# Fitting an antibody to a DUF1844 protein

The surface this antibody Fv covers is mostly helical, with acidic side chains set among aliphatic and aromatic ones and a short stretch of loop alongside. It belongs to a bacterial DUF1844 domain-containing protein. All structures and binding effects here are computed rather than measured, so they may be mistaken.

Target sequence: MSQEKATFIHLIVSMAEAAYVNLGVVEDPFTKKKAKDLKQAKYTIDMLEVLKEKTKGNLNKEEEELFDEVLYDLRVRYLEESKQSG

Starting design: VH: QVQLQQSGDDLVKPGASVKLSCKASGYTFTFLLLDWIKQRPGQGLEWIGRILRLIRLAYYNEIFKGKATLTVDISSSTAYIQLSSLSSEDSAVYFCARLRGKKRSLEYWGQGTSVTVSS VL: DIQMTQSPASLSASVGETVTITCRTSGDVENRVAWYQQKQGKSPQLLVYNADSLADGVPSRFSGSGSVTQYTLKISSLQPEDFGNYYCQHSDNNRVTFGGGTKVEIK

Predicted complex (target, then binder):
Amino acid sequence: MSQEKATFIHLIVSMAEAAYVNLGVVEDPFTKKKAKDLKQAKYTIDMLEVLKEKTKGNLNKEEEELFDEVLYDLRVRYLEESKQSG
Amino acid sequence: QVQLQQSGDDLVKPGASVKLSCKASGYTFTFLLLDWIKQRPGQGLEWIGRILRLIRLAYYNEIFKGKATLTVDISSSTAYIQLSSLSSEDSAVYFCARLRGKKRSLEYWGQGTSVTVSS
Amino acid sequence: DIQMTQSPASLSASVGETVTITCRTSGDVENRVAWYQQKQGKSPQLLVYNADSLADGVPSRFSGSGSVTQYTLKISSLQPEDFGNYYCQHSDNNRVTFGGGTKVEIK
């Protein structure tokens, strides 16, 4: 990531990382443990959906492709992790 | 245009390790999923594993666990595969390829790196 | 794990013929099947994704079909540049499986 400059891609990445942690597929960077919080994961994914809608028409090609691919991957993993928990 | 440029061919000794690179050009952040594939001479394609670049999470074909290690340097848009404890069975062409989530397919392939393990 | 059985292993055909390659899966893969062409000494190239969607720049003589556990790649009016190896592939979130391949040779 660009560590010296805030970008829209950095915002997408930061929110996505939080969602992946809450899906339990990666360790929480502070606790170093995996834990599922599917309600928080869904909330974060929903926030990304709102963000995509509010930025519609204002993204460059790279931003749009990453956003689409990240949301798709998160949605599929959410469904998969929900199935395992239920 | 998006391209995956792989490191040059290697001749290595049995028991050694080798680290191969795969550098993306064009879009630095559009490569969410990157896969590695092995092809022995005259044989088919064998999936090694996948790395989710954003969070550096790797998934492995069971038979490559302990053999292959996938890493990524996001700042240089370069992915790596390290192959350990090399033997003649590791002599192959190694490809990197971008997986497109919606397409569930490997849309862009690198040119391949030939690794030869001399006995 | 999903297993993929690709047939035939090889076939010979003349320019202008129509050929069909089949891939059978050990379970329902929900159309998550792709097809690749690989010419000698080259990287594979995507032909078809999601069972029946043609990749960008691929000639319309290539078509994919199938569902559930049986998937087919059809090459209509075979051209000289179509000779080579073909692979089916299934992918889910964490795994990729390739078929054994089909060598298409000039008769």

Numbering runs sequentially along each chain. Binder residues are marked VH or VL, and unmarked residues belong to the target. Each round edits the running best, initially the starting design, and is compared with it.

## Round 1

Q: What happens with VH L57T, VH R104F and VL N93W?

A: The calculation strongly disfavors them. Beforehand, VH Arg104 in CDR-H3 hydrogen-bonds to Tyr72, VL Asn93 in CDR-L3 hydrogen-bonds to Glu80, and VH Leu57 in CDR-H2 grazes Val25. Trading polar partners for bulky rings may be costly, but the new pose is too uncertain to tell.

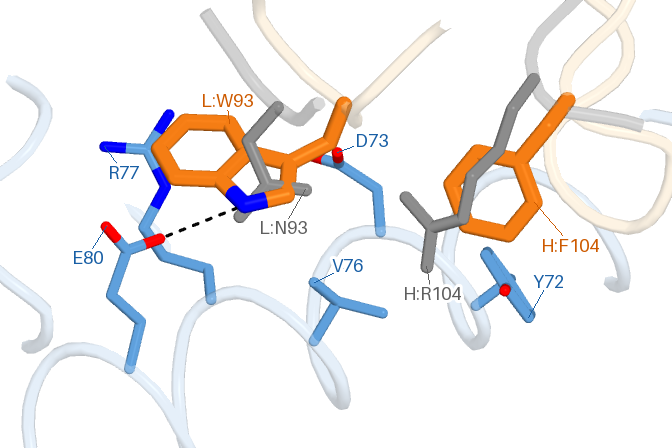
VL N93W and VH R104F are shown near Tyr72, Val76 and Glu80, with old side chains gray, new ones orange and target residues blue. In every panel, a dashed line is a polar contact in that particular model; the text goes by what most predictions agree on, which may be fewer bonds.

## Round 2

Q: How do VH F29I, L32S and G101A fare?

A: The modelled interface deteriorates. In the starting CDR-H1, VH Phe29 rests on Ile9 and VH Leu32 on Glu69, Val70 and Asp73, while the backbone of VH Gly101 in CDR-H3 bonds to Glu69. Serine offers less hydrophobic surface than leucine, though without a reliable pose no single edit can be blamed.

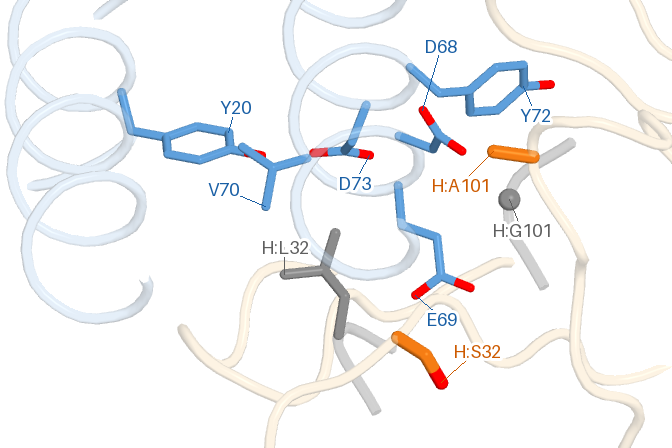
VH L32S and G101A appear beside Glu69, Val70 and Asp73.

## Round 3

Q: What comes of VH F29L, VH L57I and VL N93T?

A: They are predicted to be harmless, with no clear gain. VH Leu29 gives up Ile9 and only brushes Leu66, while VH Ile57 grazes Val25 as leucine does. VL Thr93 shifts its packing from Val76 to Arg77 and Glu80 but preserves the Glu80 hydrogen bond, as a small polar substitute can. The starting design stays.

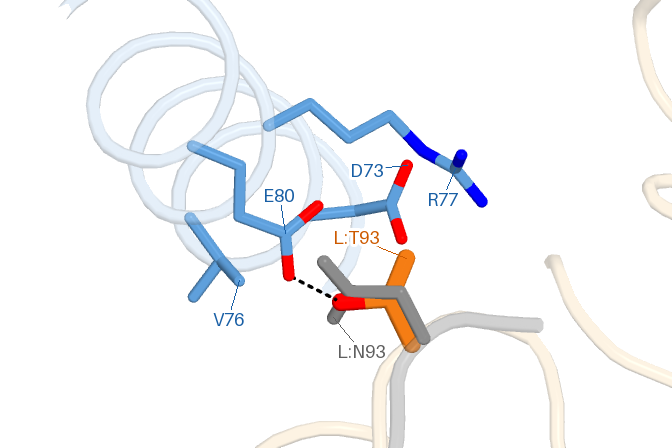
VL N93T is drawn with Val76, Arg77 and Glu80.

## Round 4

Q: What do VH L32D, L33V and L99I do?

A: They are predicted to destabilize the complex greatly, and no dependable pose emerges. VH Leu33 and VH Leu99 start with only faint contacts, to Asp73 and Glu69 respectively. VH Leu32 lies against both acids and Val70, so an aspartate there plausibly meets repulsion as well as losing packing.

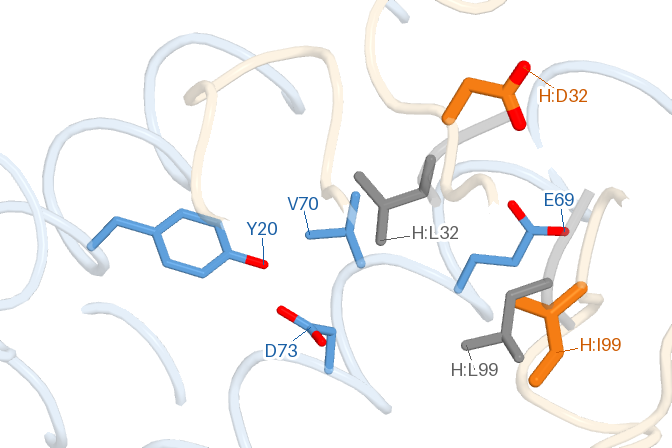
VH L32D and L99I are shown near Glu69, Val70 and Asp73.

## Round 5

Q: Where do VH L52N, VL R32E and VL D92Y lead?

A: The modelled interaction gets much stronger. In CDR-H2, VH Leu52 simply lies against Tyr20, whereas asparagine hydrogen-bonds to both Tyr20 and Asp73. In CDR-L1, VL Glu32 packs against Tyr72 and hydrogen-bonds to it, where arginine has no lasting contact. VL position 92 makes no stable contact before or after.

VH Leu33 also reaches Tyr72, while the salt bridge from VH Arg100 to Glu69 disappears. Well-matched polar partners probably explain the gain, though the credit is shared. All three edits enter the running best.

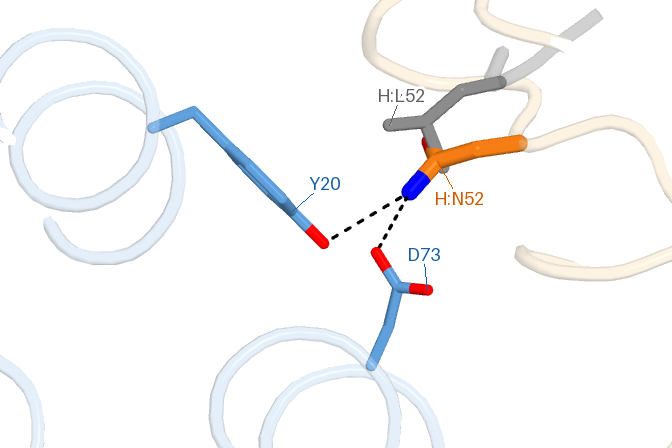
VH L52N appears with Tyr20 and Asp73.

## Round 6

Q: What is the effect of VH L54F, VH G101A and VL N94Y?

A: The modelled interface improves. In CDR-L3, VL Asn94 packs only against Val76, but tyrosine's broad ring spreads across Tyr72, Arg75, Val76 and Leu79. VH Ala101 turns glycine's glancing contacts with Asp68, Glu69 and Tyr72 into packing, and its backbone bonds to Glu69.

In CDR-H2, VH Phe54 surrenders leucine's contacts with Val13, Glu17 and Tyr20 and just brushes Leu66. Elsewhere, VH Tyr27 gains a hydrogen bond to Glu62 and VH Thr30 one to Glu65. Fuller packing around Tyr72 seems a likely source of the benefit, although G101A also belongs to the disfavored set of round 2. All three edits are carried forward.

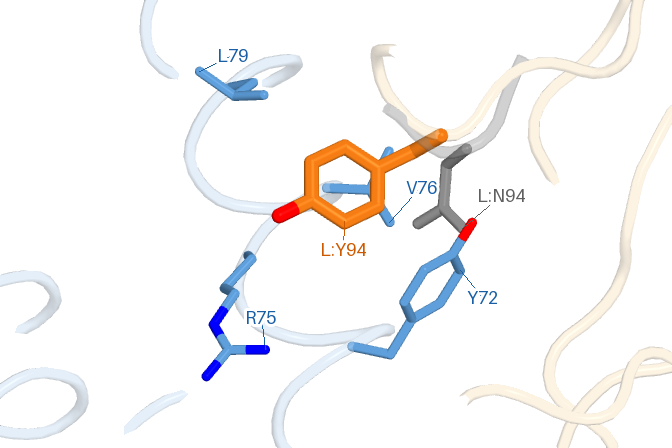
VL N94Y is shown against Tyr72, Arg75, Val76 and Leu79, with the old binder laid onto the new pose.

## Round 7

Q: How does the design respond to VH F29D, VH T30H and VL S91D?

A: The modelled interaction is essentially unchanged. VH Asp29 loses phenylalanine's packing on Ile9 and Glu62. VH His30 keeps Glu62 but drops threonine's contacts with Glu65 and Leu66. In CDR-L3, VL Asp91 hydrogen-bonds to Tyr72, which serine only grazes, and this may offset the losses. The edits are not kept.

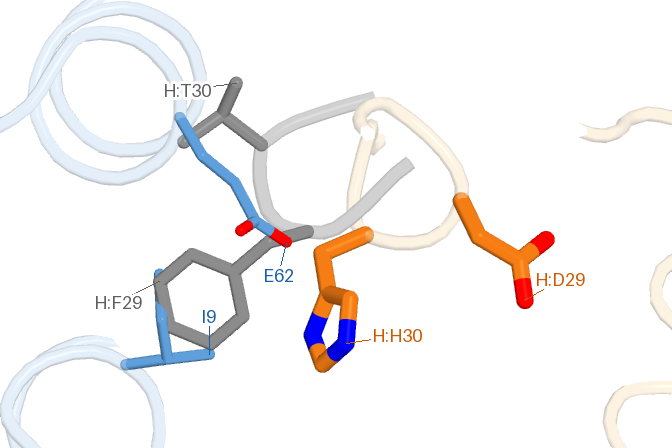
VH T30H and F29D are drawn near Ile9 and Glu62.

## Round 8

Q: What follows from VH T28N, VH L33A and VL V96S?

A: This set is predicted to be very harmful. VH Leu33 in CDR-H1 packs against Tyr72 and Asp73, and alanine reaches neither. The other edited positions have no lasting target contact in either form. The binder shifts, perhaps for want of the leucine's support.

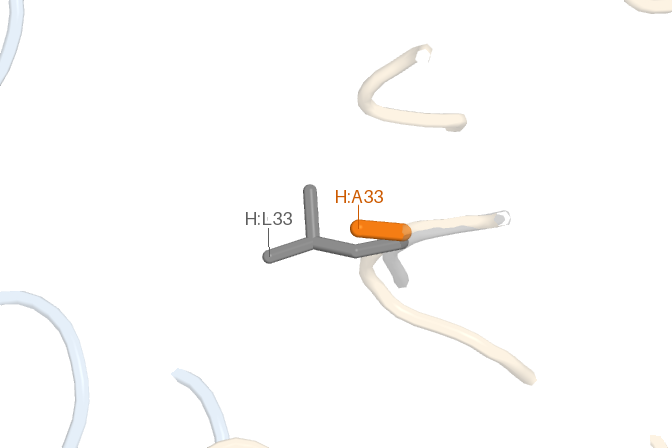
VH L33A is shown with no target residue close enough to draw.

## Round 9

Q: What if VH T28N and L33A come with VL N93Q?

A: Again the modelled interface deteriorates sharply. VH Ala33 exchanges leucine's packing for a faint touch on Glu69, and VH Asn28 merely grazes Glu62. VL Gln93 reaches Leu79, where asparagine by now has no stable contact, without rescuing the design. Suspicion falls on the shared VH edits.

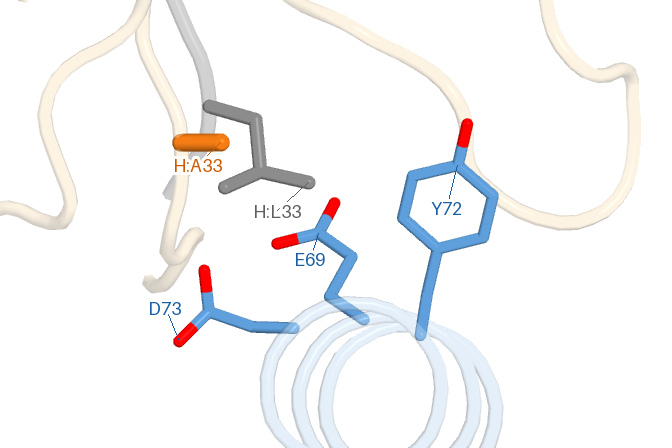
VH L33A appears near Glu69, Tyr72 and Asp73.

## Round 10

Q: How do VH T30F, L33A and L99F turn out?

A: They are heavily disfavored by the calculation. VH Phe30 retains Leu66 but loses Glu62 and the Glu65 hydrogen bond, while VH Phe99 in CDR-H3 packs on Tyr72 as leucine does. VH Ala33 again misses Tyr72 and Asp73. Its recurrence with different companions suggests that this position needs leucine's reach.

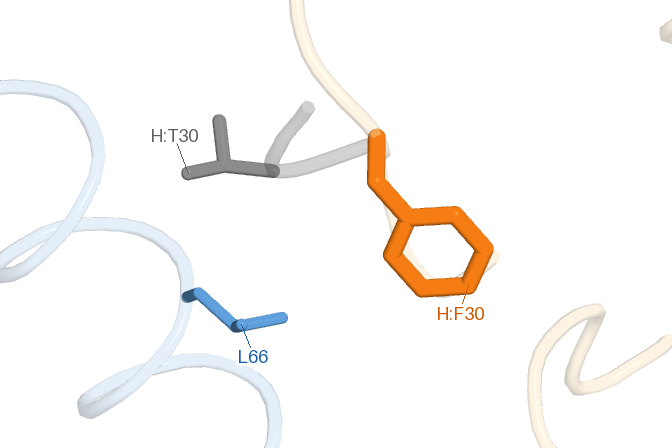
VH T30F is drawn beside Leu66.

## Round 11

Q: What about VH F31V, VL N31G and VL N93Q?

A: The modelled interaction gets much weaker. None of the original residues holds a stable target contact, and among the replacements only VH Val31 brushes Glu69. Nearby in CDR-H1, the hydrogen bonds to Glu62 and Glu65 vanish. Altered loop shape is possible, but the contacts do not explain so large a drop.

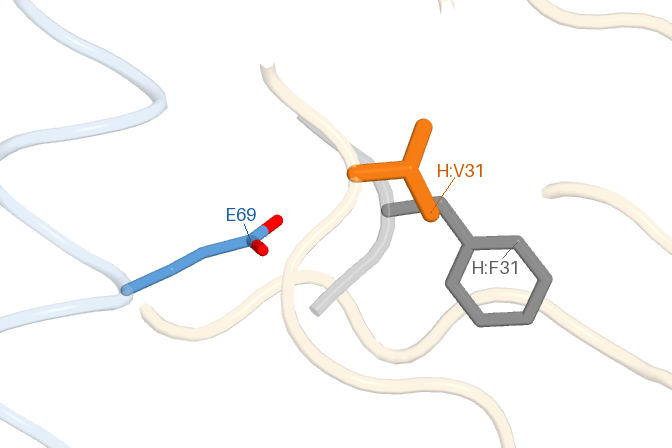
VH F31V is shown near Glu69.

## Round 12

Q: What results from VH L57I, A58L and R98I?

A: A large destabilization is predicted. In the running best, VH Leu57 packs on Val25 and Arg77, and its backbone and that of VH Ala58 hydrogen-bond to Arg77. Both bonds disappear as the pose moves, and VH Ile57 lies on Tyr20 and Val25. VH Ile98 in CDR-H3 cannot replace arginine's salt bridge to Glu65. L57I is tolerated in round 3, so its companions or the changed setting may be responsible.

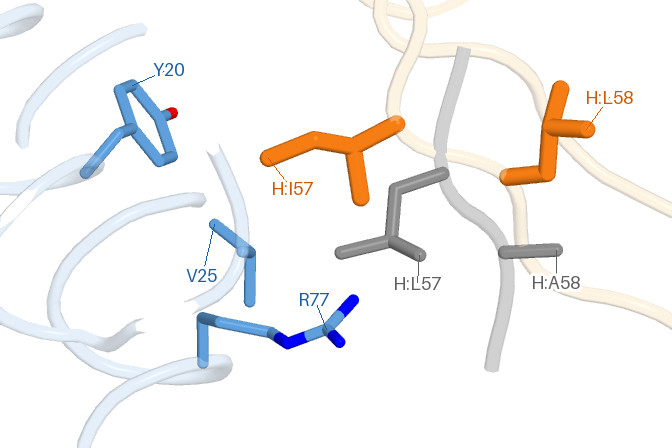
VH L57I and A58L appear with Tyr20, Val25 and Arg77.

## Round 13

Q: How are VH F54S, L57N and L99Y received?

A: The calculation disfavors them by a wide margin. VH Ser54 trades a faint contact with Leu66 for equally faint ones with Val13, Ala16 and Tyr20. VH Asn57 loses Arg77 and only grazes Val25, and VH Tyr99 leaves Tyr72. The binder shifts, plausibly because these more polar residues pack less well.

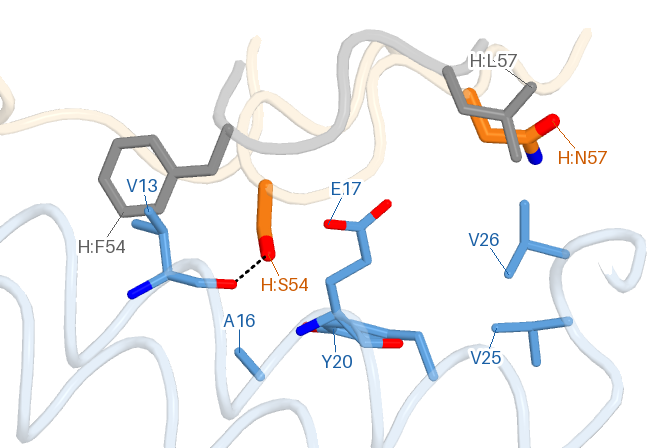
VH L57N and F54S are shown near Val13, Ala16, Tyr20 and Val25.

## Round 14

Q: What do VH T30L, N52L and L99F bring?

A: They are predicted to be distinctly harmful, and by a large amount. Restored VH Leu52 touches Tyr20 and Asp73, but its side chain cannot hydrogen-bond to them. VH Leu30 loses all of threonine's stable contacts, while VH Phe99 keeps Tyr72. This fits a preference for asparagine at VH 52, without isolating it.

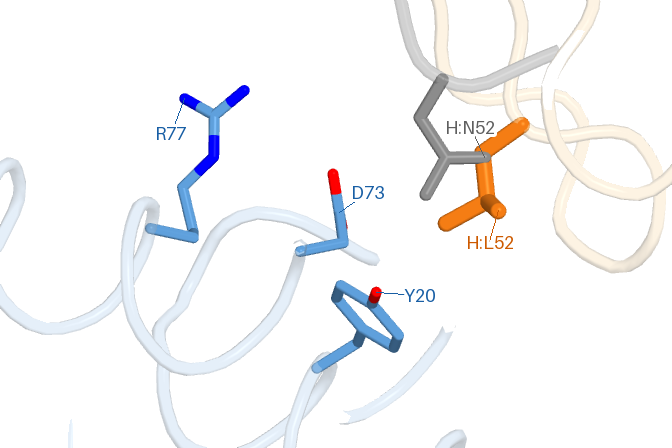
VH N52L is drawn with Tyr20, Asp73 and Arg77.

## Round 15

Q: What happens under VH R50T, VH L57P and VL R95Y?

A: The modelled interface deteriorates severely. VH Pro57 loses Val25 and Arg77, and its ring may constrain CDR-H2. VL Tyr95 in CDR-L3 lacks the charge for arginine's salt bridge to Glu80, and VH Thr50 gives up a light touch on Tyr72. In the shifted pose, a salt bridge from VH Arg100 to Glu69 evidently does not compensate.

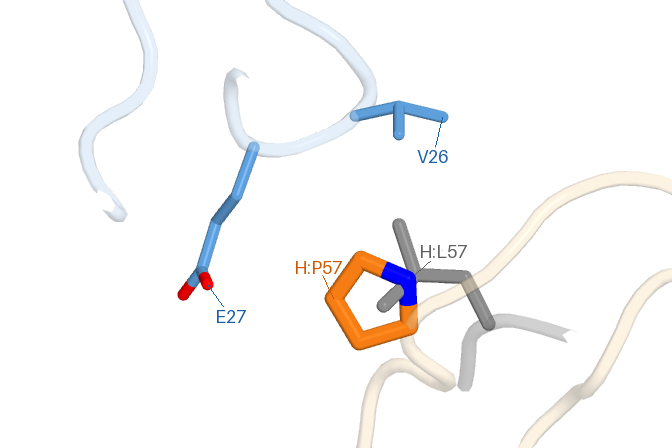
VH L57P appears near Val26 and Glu27.

## Round 16

Q: How do VH L57Q, VH A101M and VL Y94L perform?

A: The modelled interaction weakens greatly. VH Gln57 bonds to the backbone of Val25 but lets go of Arg77. VH Met101 keeps alanine's packing without its backbone bond to Glu69. VL Leu94 covers Tyr72, Asp73 and Val76 but misses Arg75 and Leu79, suggesting that hydrophobicity alone cannot replace tyrosine's span.

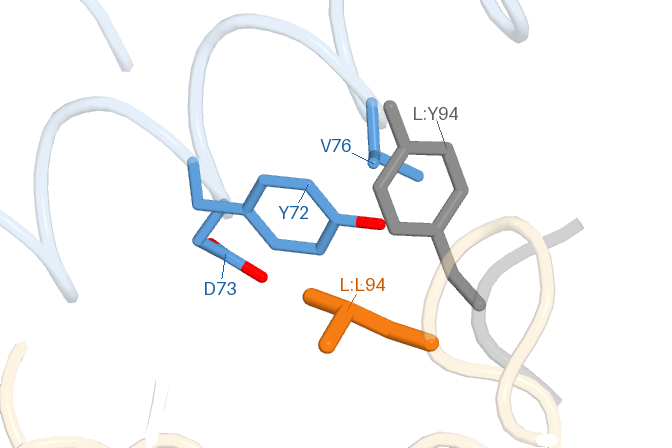
VL Y94L is shown against Tyr72, Asp73 and Val76.

## Round 17

Q: What is the verdict on VH I55L, VH A58G and VL Y94K?

A: They are predicted to destabilize the complex badly. Beforehand, VH Ile55 in CDR-H2 rests on Tyr20 and Val26, VH Ala58 bonds to Arg77, and VL Tyr94 lies across the helix. Lysine would replace that ring with a positive charge near Arg75, but the pose is too doubtful to confirm a cause.

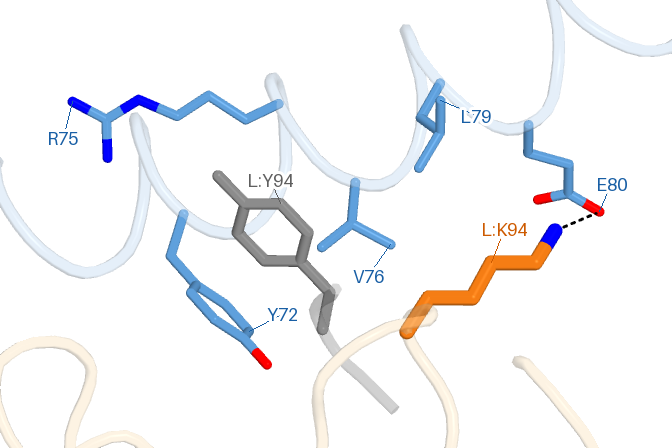
VL Y94K is drawn near Tyr72, Arg75, Val76 and Leu79.

## Round 18

Q: What comes of VH K102G, VH R104I and VL S91F?

A: The calculation strongly disfavors the combination. VH Gly102 forfeits lysine's salt bridge to Glu64 and only brushes Asp68. VH Ile104 still packs on Tyr72, and VL Phe91 grazes it as serine does. The pose moves, perhaps because CDR-H3 loses two positive charges beside an acidic helix.

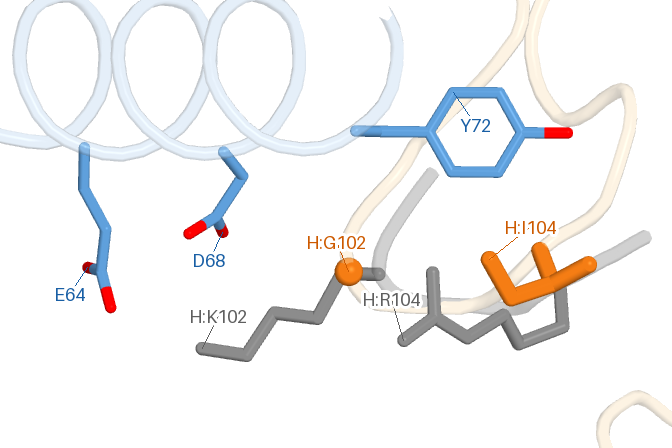
VH K102G and R104I appear with Glu64, Asp68 and Tyr72.

## What this target wants

The best design overall comes from round 6 and carries VH L52N, L54F and G101A with VL R32E, D92Y and N94Y. Its predicted interaction is much stronger than the starting design's, and its modelled pose is confident.

Final design: VH: QVQLQQSGDDLVKPGASVKLSCKASGYTFTFLLLDWIKQRPGQGLEWIGRINRFIRLAYYNEIFKGKATLTVDISSSTAYIQLSSLSSEDSAVYFCARLRAKKRSLEYWGQGTSVTVSS VL: DIQMTQSPASLSASVGETVTITCRTSGDVENEVAWYQQKQGKSPQLLVYNADSLADGVPSRFSGSGSVTQYTLKISSLQPEDFGNYYCQHSYNYRVTFGGGTKVEIK

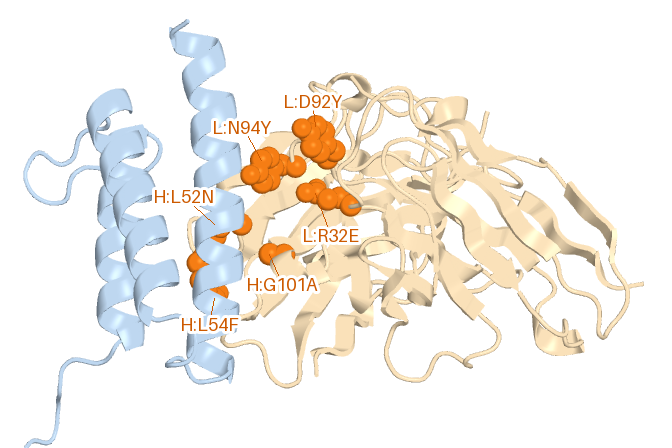
The final complex is shown with the target pale blue, the binder pale orange and side chains that differ from the start as orange spheres.

Because edits always come in groups, preferences at single positions remain inferences. The predictions favor close packing around Tyr72 and its helix: a broad aromatic ring at VL 94, leucines at VH 32 and 33, and a compact alanine at VH 101. Between Tyr20 and Asp73, they favor asparagine's hydrogen bonding at VH 52. Aliphatic VH Ile55 and VH Leu57 cover Val26 and Val25, while the CDR-H2 backbone holds Arg77.

The favored design answers the target's acids with positive charge: VH Arg98 and VH Arg100 for Glu65, VH Lys102 for Glu64, and VL Arg95 for Glu80. VH Tyr27 and VH Thr30 add hydrogen bonds to Glu62 and Glu65, though round 7 suggests these can be traded away.

The calculations argue against shrinking VH Leu33, placing an acid at VH 32, putting polar residues or proline at VH 57, giving up the ring of VL Tyr94, or removing the salt bridges. Even residues with no direct contact call for care, since editing them can also weaken the predicted interaction.